# A minibinder against the loops of a Rieske domain

A phenylalanine sits in a loop of the target, a Rieske domain-containing protein from Alphaproteobacteria, in a site it shares with several leucines, lysines and arginines. A 71-residue helical minibinder was varied against this site, with a script choosing the substitutions. All structures and binding effects described here were predicted by computation, and none was measured.

Target sequence: MEFEKVAAEGEIASGQLMPIEAKGLKLLLARVGDRYYASQRKCPHLGFNLCRGKIEDGAVVCPLHKAKFDLETGRIERDPRLLFIGMKAKTDLTTYPVKVEEGAILVGV

Starting binder: QKLSKRNRRIFRMFYDMAEEYGDEDMFDENAEDRFLKVFIENEDKIVNVYDKNGGAVEAFILFYYLVKKAQ

Structure prediction before any mutation:
């Protein structure tokens, strides 16, 4: 696992989601207070762009079907609002480690 | 034209939602035609959900799911 700079600390405010890339992967960066989180950008159910969602109680919420994922663990905390036959409701979000060094936000891929 | 004026407006709205919130990897040069084909093939099902009270987002999600399934 190698860490790559994805943003400067000043580029993201608390409560904000932003798109980032690391090692060619399209990811999401989130800030809650002084903590930073990284995850896959696509909601695991239908692939909706989670950067278009919101942060709610330390979790990211899909903009459309409202599935809710804990940002620290990726664990699903609220199932999607609408399910179809064959759609798996209990699907966790892939997360990536984040560290801050000398004003740079780095993500481990 | 296979769609009424109303249903063309519904399709346009849903395609715009897909561009805004959808999987970026689905939007190549042929995307609109693929989405339109799926909408026309499933028009009654999608519009029936749309016509339910509070059903616009549900109809969009159904439509989007059908597009993903068709790929």
């Amino acid at each position: 696992m190698e860490f790559e700079k994805v943003a400067a600390e000043g580029e993201i405010a608390s409560g904000q989601l932003m798109p980032i890339e690391a090692k060619g992967l399209k990811l999401l960066l989130a800030r809650v207070g002084d903590r930073y989180y990284a995850s896959q950008r696509k909601c695991p159910h239908l692939g909706f762009n989670l950067c278009r969602g919101k942060i709610e109680d330390g979790a990211v919420v899909c903009p459309l079907h409202k599935a809710k994922f804990d940002l620290e663990t990726g664990r699903i905390e609220r199932d999607p609002r609408l399910l179809f036959i064959g759609m798996k409701a209990k699907t966790d979000l892939t997360t990536y480690p984040v560290k801050v060094e000398e004003g740079a936000i780095l993500v481990g891929v | 034209q296979k769609l009424s004026k109303r249903n063309r407006r519904i399709f346009r709205m849903f395609y715009d939602m897909a561009e805004e919130y959808g999987d970026e990897d689905m939007f190549d040069e042929n995307a609109e035609d693929r989405f339109l084909k799926v909408f026309i093939e499933n028009e009654d099902k999608i519009v029936n959900v749309y016509d339910k009270n509070g059903g616009a987002v549900e109809a969009f999600i159904l439509f989007y799911y059908l597009v993903k399934k068709a790929q």

In the starting model, the binder's Glu20 and Tyr21, on helix 1, lay against target Arg52. The binder's next loop presented Asp23, Glu24 and Asp25 to target Lys26, Arg41 and Lys42, while helix 3 covered target Leu46, Phe48, Leu64 and Phe84. Each step was made on the best design so far and compared with it.

## Step 1: Glu24Gln + Leu62Ile + Lys68Phe

Glu24Gln + Leu62Ile + Lys68Phe was predicted to bind worse and was dropped. Binder Glu24 had formed a salt bridge with target Arg41, which neutral glutamine cannot do, while Leu62 and Lys68 had met target Phe84 and Leu46, respectively. The variant could not be placed reliably, so its contacts were unknown.

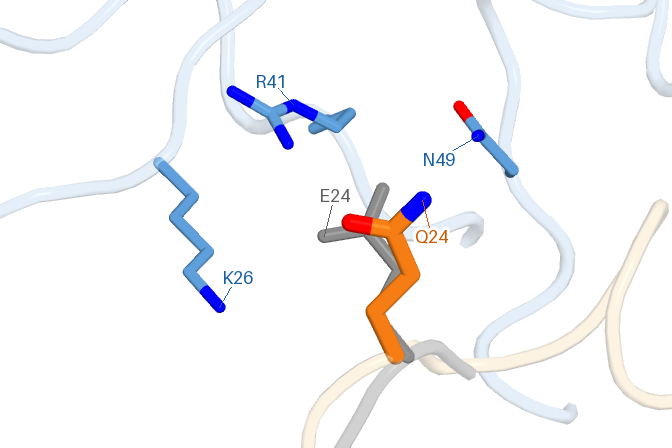
Glu24Gln, with the old side chain gray, the new one orange, and target Lys26, Arg41 and Asn49 blue. Each close-up shows one of several predicted models, with close polar atoms joined by dashes; the text goes by what most predictions agree on, which may be fewer bonds.

## Step 2: Lys37Arg + Asn53Gly + Glu58Gln

Lys37Arg + Asn53Gly + Glu58Gln gave a predicted gain and was carried forward. On helix 3, Glu58 had only grazed target Leu82, whereas Gln58 rested on target Leu83 and hydrogen-bonded to the backbone there and at Arg81. An amide can donate hydrogen bonds where a carboxylate cannot, a plausible but unisolated cause. Binder Gly53 brushed target Leu83, and Arg37 stayed clear.

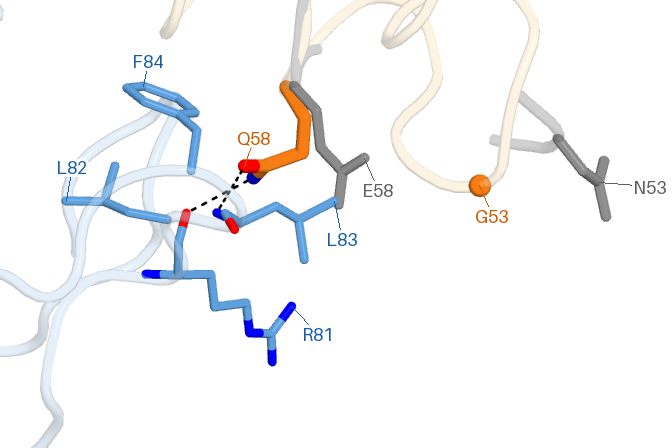
Glu58Gln and Asn53Gly beside target Arg81, Leu82, Leu83 and Phe84.

## Step 3: Tyr21Phe + Leu62Pro

Tyr21Phe + Leu62Pro left predicted binding about the same and was not kept. Binder Phe21 retained the tyrosine's packing against target Arg52, Pro63 and Leu64, suggesting that the hydroxyl mattered little, and Pro62 still met target Phe84. Binder Gln58 lost its hydrogen bonds, perhaps offset by new ones from the acidic loop to target Gly47 and Asn49.

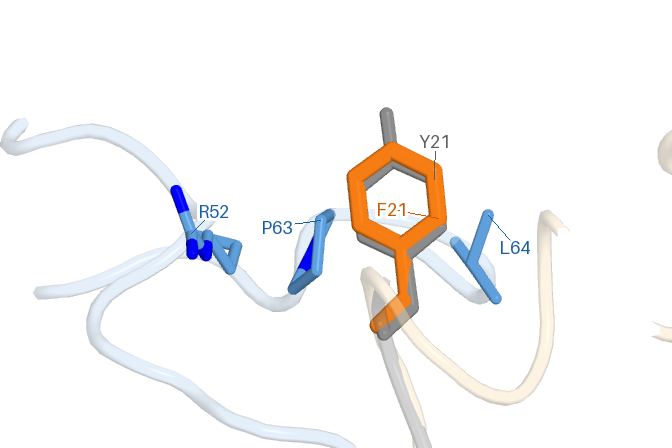
Tyr21Phe with target Arg52, Pro63 and Leu64.

## Step 4: Asp25His + Leu62Thr + Lys68Arg

With Asp25His + Leu62Thr + Lys68Arg, the modelled interaction got much weaker, and the set was discarded. No dependable pose emerged. Histidine removed the negative charge that had paired with target Lys42, and threonine offered target Phe84 less nonpolar surface; either might have contributed.

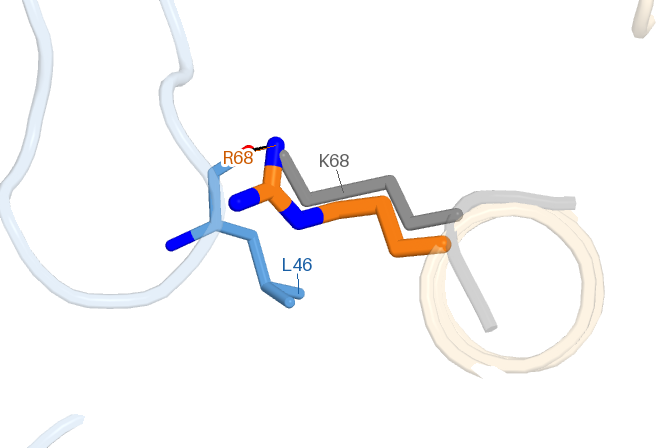
Lys68Arg near target Leu46.

## Step 5: Phe27Met + Lys45Arg

Phe27Met + Lys45Arg made a better predicted binder, which became the best design so far. Neither the loop residue 27 nor the helix 2 residue 45 held a lasting target contact, before or after. Binder Glu20 gained a salt bridge to target Arg52, so the benefit may have been indirect.

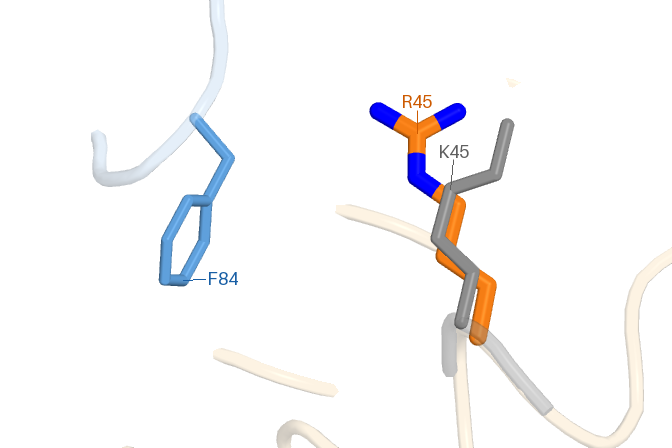
Lys45Arg, shown with target Phe84.

## Step 6: Glu24Pro + Val57Lys + Gln58Glu

Glu24Pro + Val57Lys + Gln58Glu brought a large predicted loss and was rejected. Proline gave up the salt bridges to target Lys26 and Arg41. Binder Val57 had leaned on target Leu64, but lysine put a positive charge near target Lys66, where repulsion was likely. Binder Glu58 still touched target Leu83 without the glutamine's hydrogen bonds.

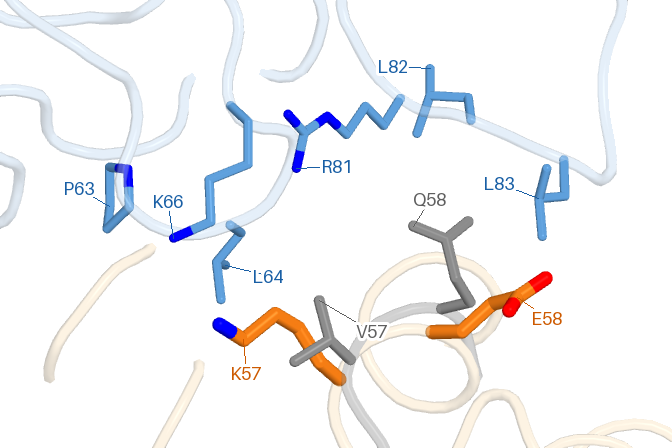
Gln58Glu and Val57Lys with target Leu64, Lys66, Arg81 and Leu83.

## Step 7: Tyr21Asp + Glu24Asp + Tyr65Ala

Tyr21Asp + Glu24Asp + Tyr65Ala was expected to hurt badly and was set aside. Binder Asp21 gained a salt bridge to target Arg52, but the shortened Asp24 paired only with target Lys26, losing Arg41. On helix 3, Ala65 scarcely reached target Leu46, which the tyrosine had covered. The new charge pair apparently could not repay the lost reach and packing.

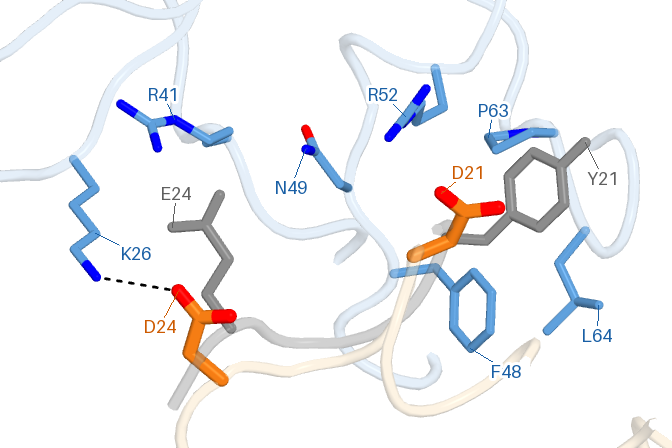
Tyr21Asp and Glu24Asp among target Lys26, Arg41, Phe48 and Arg52.

## Step 8: Asp25Tyr + Gln58Tyr

Asp25Tyr + Gln58Tyr produced a far poorer predicted binder and went no further. Binder Asp25 had bridged target Lys26 and Lys42, while Tyr25 merely skimmed the former. Binder Tyr58 lay against target Arg81 and Leu83 without bonding to their backbone. Bulk seemed a poor exchange for polar contacts.

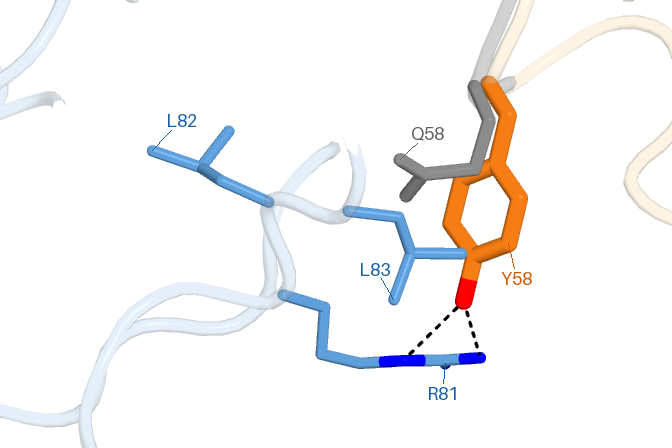
Gln58Tyr beside target Arg81, Leu82 and Leu83.

## Step 9: Glu24Pro + Gln58Asp + Ile61Glu

Glu24Pro + Gln58Asp + Ile61Glu was predicted to bind much worse and was dropped. Its placement was too uncertain to assign contacts. Binder Ile61 had nestled against target Phe48, Leu64 and His65, where burying a carboxylate would probably be costly, and the other substitutions removed side chains that had made polar contacts.

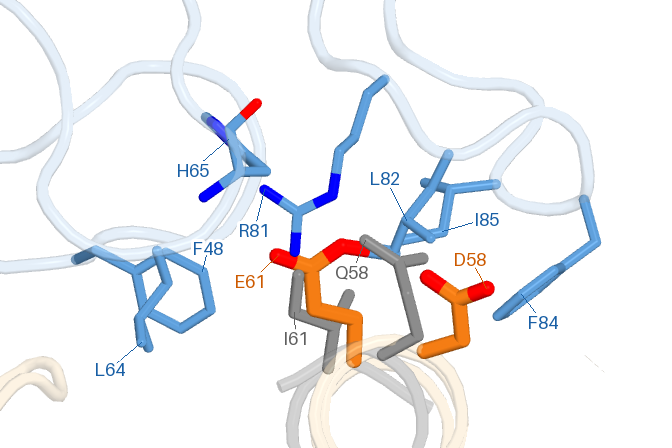
Ile61Glu and Gln58Asp with target Phe48, Leu64, His65 and Arg81.

## Step 10: Asp23Gln + Glu24Tyr + Asp25Glu

Asp23Gln + Glu24Tyr + Asp25Glu sharply weakened the modelled interaction and was discarded. Binder Gln23 traded a salt bridge with target Lys42 for a hydrogen bond to the target's Leu46 backbone, and Tyr24 lost the pairing with target Lys26 and Arg41. Binder Glu25 held only target Lys42. The loop was probably left with too little negative charge.

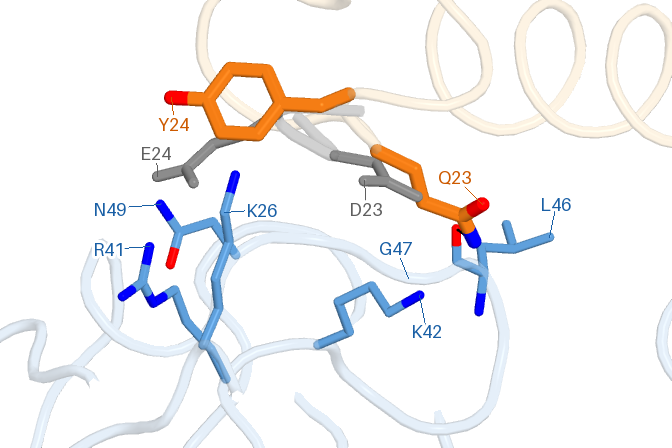
Asp23Gln and Glu24Tyr near target Lys26, Arg41, Lys42 and Leu46.

## Step 11: Asp33Glu + Asp44Lys

Asp33Glu + Asp44Lys made no appreciable difference to predicted binding, so the best design so far stood. Consistent with that, these helix 2 positions had no persistent target contact with either old or new side chains.

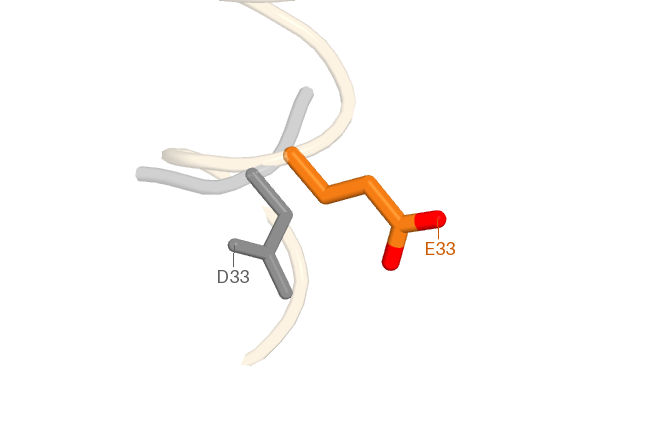
Asp33Glu, with no target residue near enough to draw.

## Step 12: Val49Ile + Leu62Ile + Tyr65Leu

Val49Ile + Leu62Ile + Tyr65Leu came with a predicted loss and was not retained. Binder Leu65 still met target Leu46, Ile62 picked up target Phe84, and Ile49 stayed off the target. Binder Lys68 lost its hydrogen bond to the target's Leu46 backbone, but the contacts offered no clear explanation.

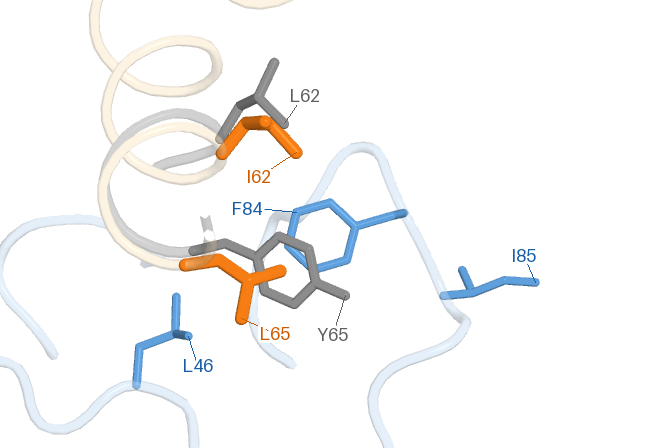
Tyr65Leu and Leu62Ile with target Leu46, Phe84 and Ile85.

## Step 13: Met13Arg + Asp33Glu + Val67Ala

After Met13Arg + Asp33Glu + Val67Ala, the modelled interaction got stronger, and all three were kept. None of these positions, one on each helix, engaged the target directly. Elsewhere, binder Gln58 gained packing with target Phe84 and Tyr65 with target Met87, although Lys68 lost its hydrogen bond to the target. The helices may have settled differently.

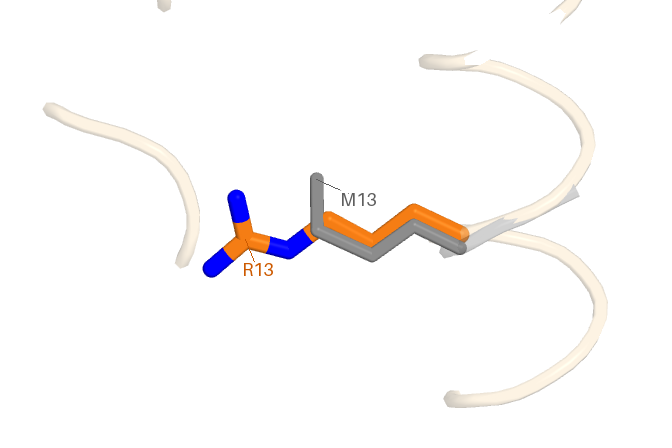
Met13Arg, with no target residue within drawing range.

## Step 14: Asp23Tyr + Glu24Gln

Asp23Tyr + Glu24Gln was a much poorer predicted binder and was rejected. Binder Tyr23 spread over target Lys26, Arg41 and Lys42, but the salt bridges from positions 23 and 24 vanished, and binder Lys68 now sat near the like charge of target Lys42. Covering this patch seemed no substitute for matching its charge.

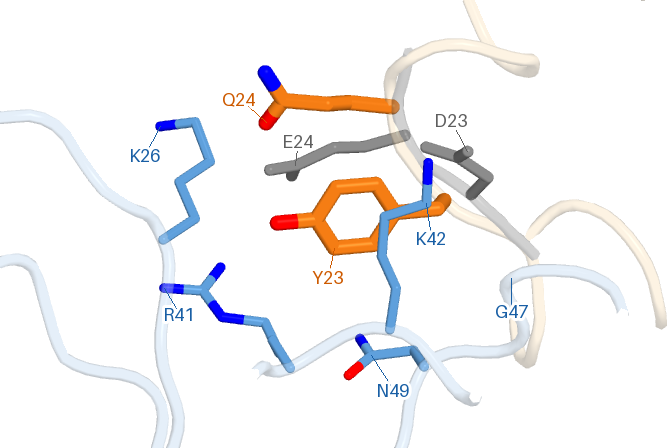
Asp23Tyr and Glu24Gln beside target Lys26, Arg41 and Lys42.

## Step 15: Val49Ser + Phe60Val

Val49Ser + Phe60Val led to a steep predicted loss and was dropped. On helix 3, Phe60 had pressed against target Phe48 and Leu64; the smaller valine left the first and hardly reached the second. Binder Val49 had by now settled against target Phe84, a contact serine lost. Reduced hydrophobic packing was the likely cause, though binder Gln58 also lost its hydrogen bonds.

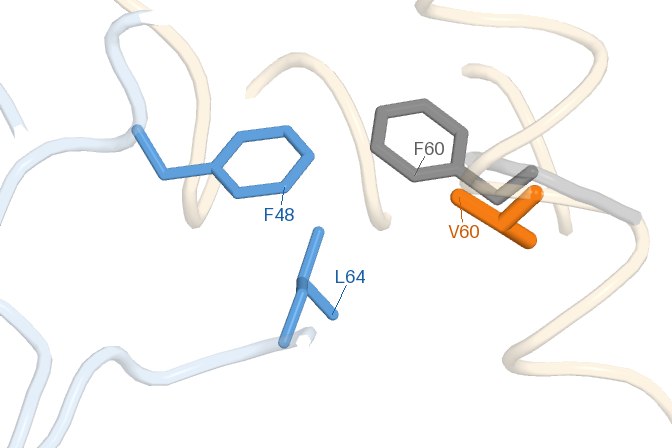
Phe60Val with target Phe48 and Leu64.

## Step 16: Tyr21Phe + Gly22Glu

Tyr21Phe + Gly22Glu was predicted to bind far worse and was discarded. Binder Phe21 left the tyrosine's partners for target Phe48, Glu22 lost the glycine's light contacts, and Glu24 parted from target Arg41. Since Tyr21Phe had been tolerated in step 3, suspicion fell on Gly22Glu: the loop may need glycine's small size or backbone freedom.

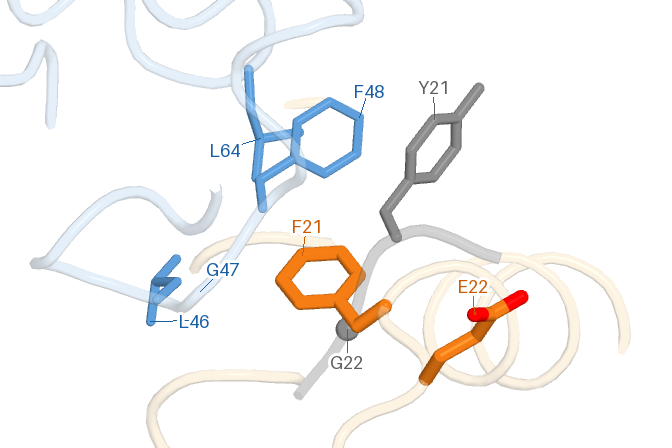
Tyr21Phe and Gly22Glu near target Leu46, Gly47, Phe48 and Leu64, with the old binder superimposed on the new pose.

## Step 17: Tyr21Phe + Gln58Tyr + Lys68Phe

Tyr21Phe + Gln58Tyr + Lys68Phe was expected to hurt considerably and was not kept. Binder Phe21 and Phe68 preserved their predecessors' contacts, but Tyr58 let go of target Arg81, Leu83 and Phe84, making it the likeliest cause. Binder Ile61 also slipped off target Phe48.

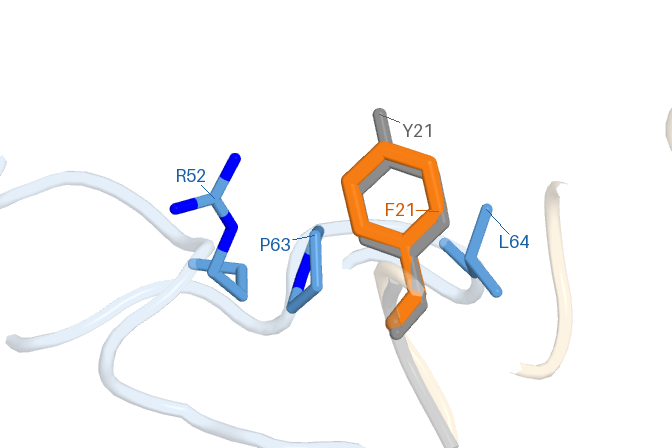
Tyr21Phe beside target Arg52, Pro63 and Leu64.

## Step 18: Gln58Asp + Phe63Leu

With Gln58Asp + Phe63Leu, the modelled interaction became far weaker, and the pair was set aside. Binder Asp58 touched target Leu83 but lost the backbone hydrogen bonds, as suited a shorter side chain with no donor, and Asp23 lost its salt bridge to target Lys42. Binder position 63 never engaged the target, though it could have affected the fold.

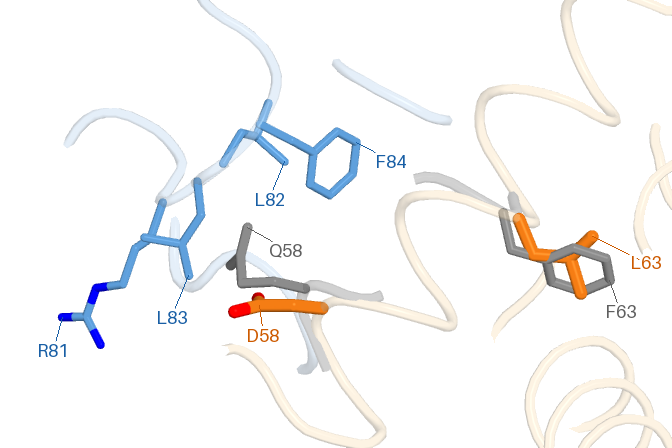
Gln58Asp and Phe63Leu with target Arg81, Leu82, Leu83 and Phe84.

## Step 19: Asp23Leu + Glu24Pro + Val49Ile

Asp23Leu + Glu24Pro + Val49Ile gave a large predicted loss and was rejected. Binder Leu23 and Pro24 could not form the old salt bridges to target Lys26, Arg41 and Lys42. Binder Ile49 left target Phe84, and new helix 3 packing on that ring apparently did not compensate.

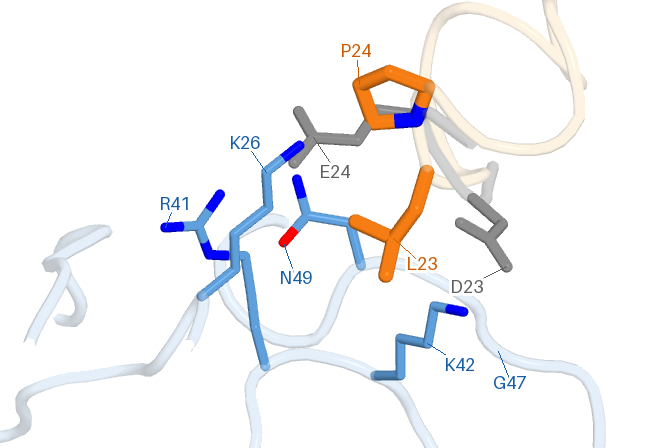
Asp23Leu and Glu24Pro near target Lys26, Arg41, Lys42 and Asn49.

## The resulting design and the target's preferences

The best design overall came from step 13 and was predicted to bind far better than the start. It carried Met13Arg + Phe27Met + Asp33Glu + Lys37Arg + Lys45Arg + Asn53Gly + Glu58Gln + Val67Ala.

Final binder: QKLSKRNRRIFRRFYDMAEEYGDEDMMDENAEERFLRVFIENEDRIVNVYDKGGGAVQAFILFYYLAKKAQ

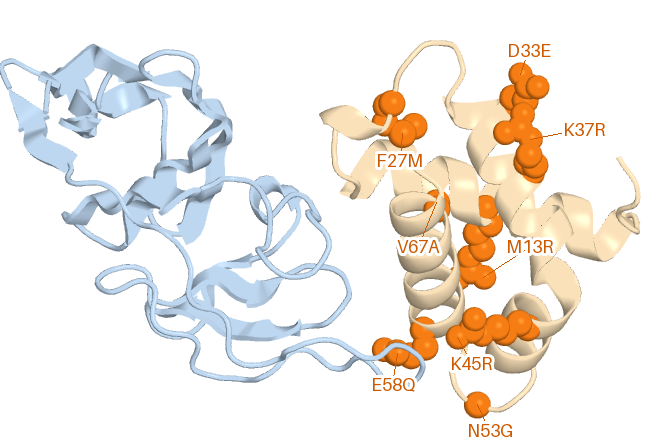
The final complex, with the target pale blue, the binder pale orange, and side chains that differ from the start as orange spheres.

Because substitutions always came in groups, and some gains involved no contacting position, the preferences of single positions are inferences. The predictions favor an acidic binder loop, Asp23, Glu24 and Asp25, facing target Lys26, Arg41 and Lys42. Just before it, they favor glycine at 22, an aromatic ring at 21 against target Arg52, Pro63 and Leu64, and Glu20 paired with that same arginine.

On the binder's helix 3, they favor large hydrophobic or aromatic side chains, with Phe60, Ile61, Tyr64 and Tyr65 covering target Leu46, Phe48 and Leu64, and a neutral amide, Gln58, reaching the target backbone at Arg81 and Leu83. They argue against stripping charge from the binder's loop, replacing its glycine, shrinking the rings at 60 and 65, placing lysine at 57 or glutamate at 61, and giving position 58 an acid or a tyrosine.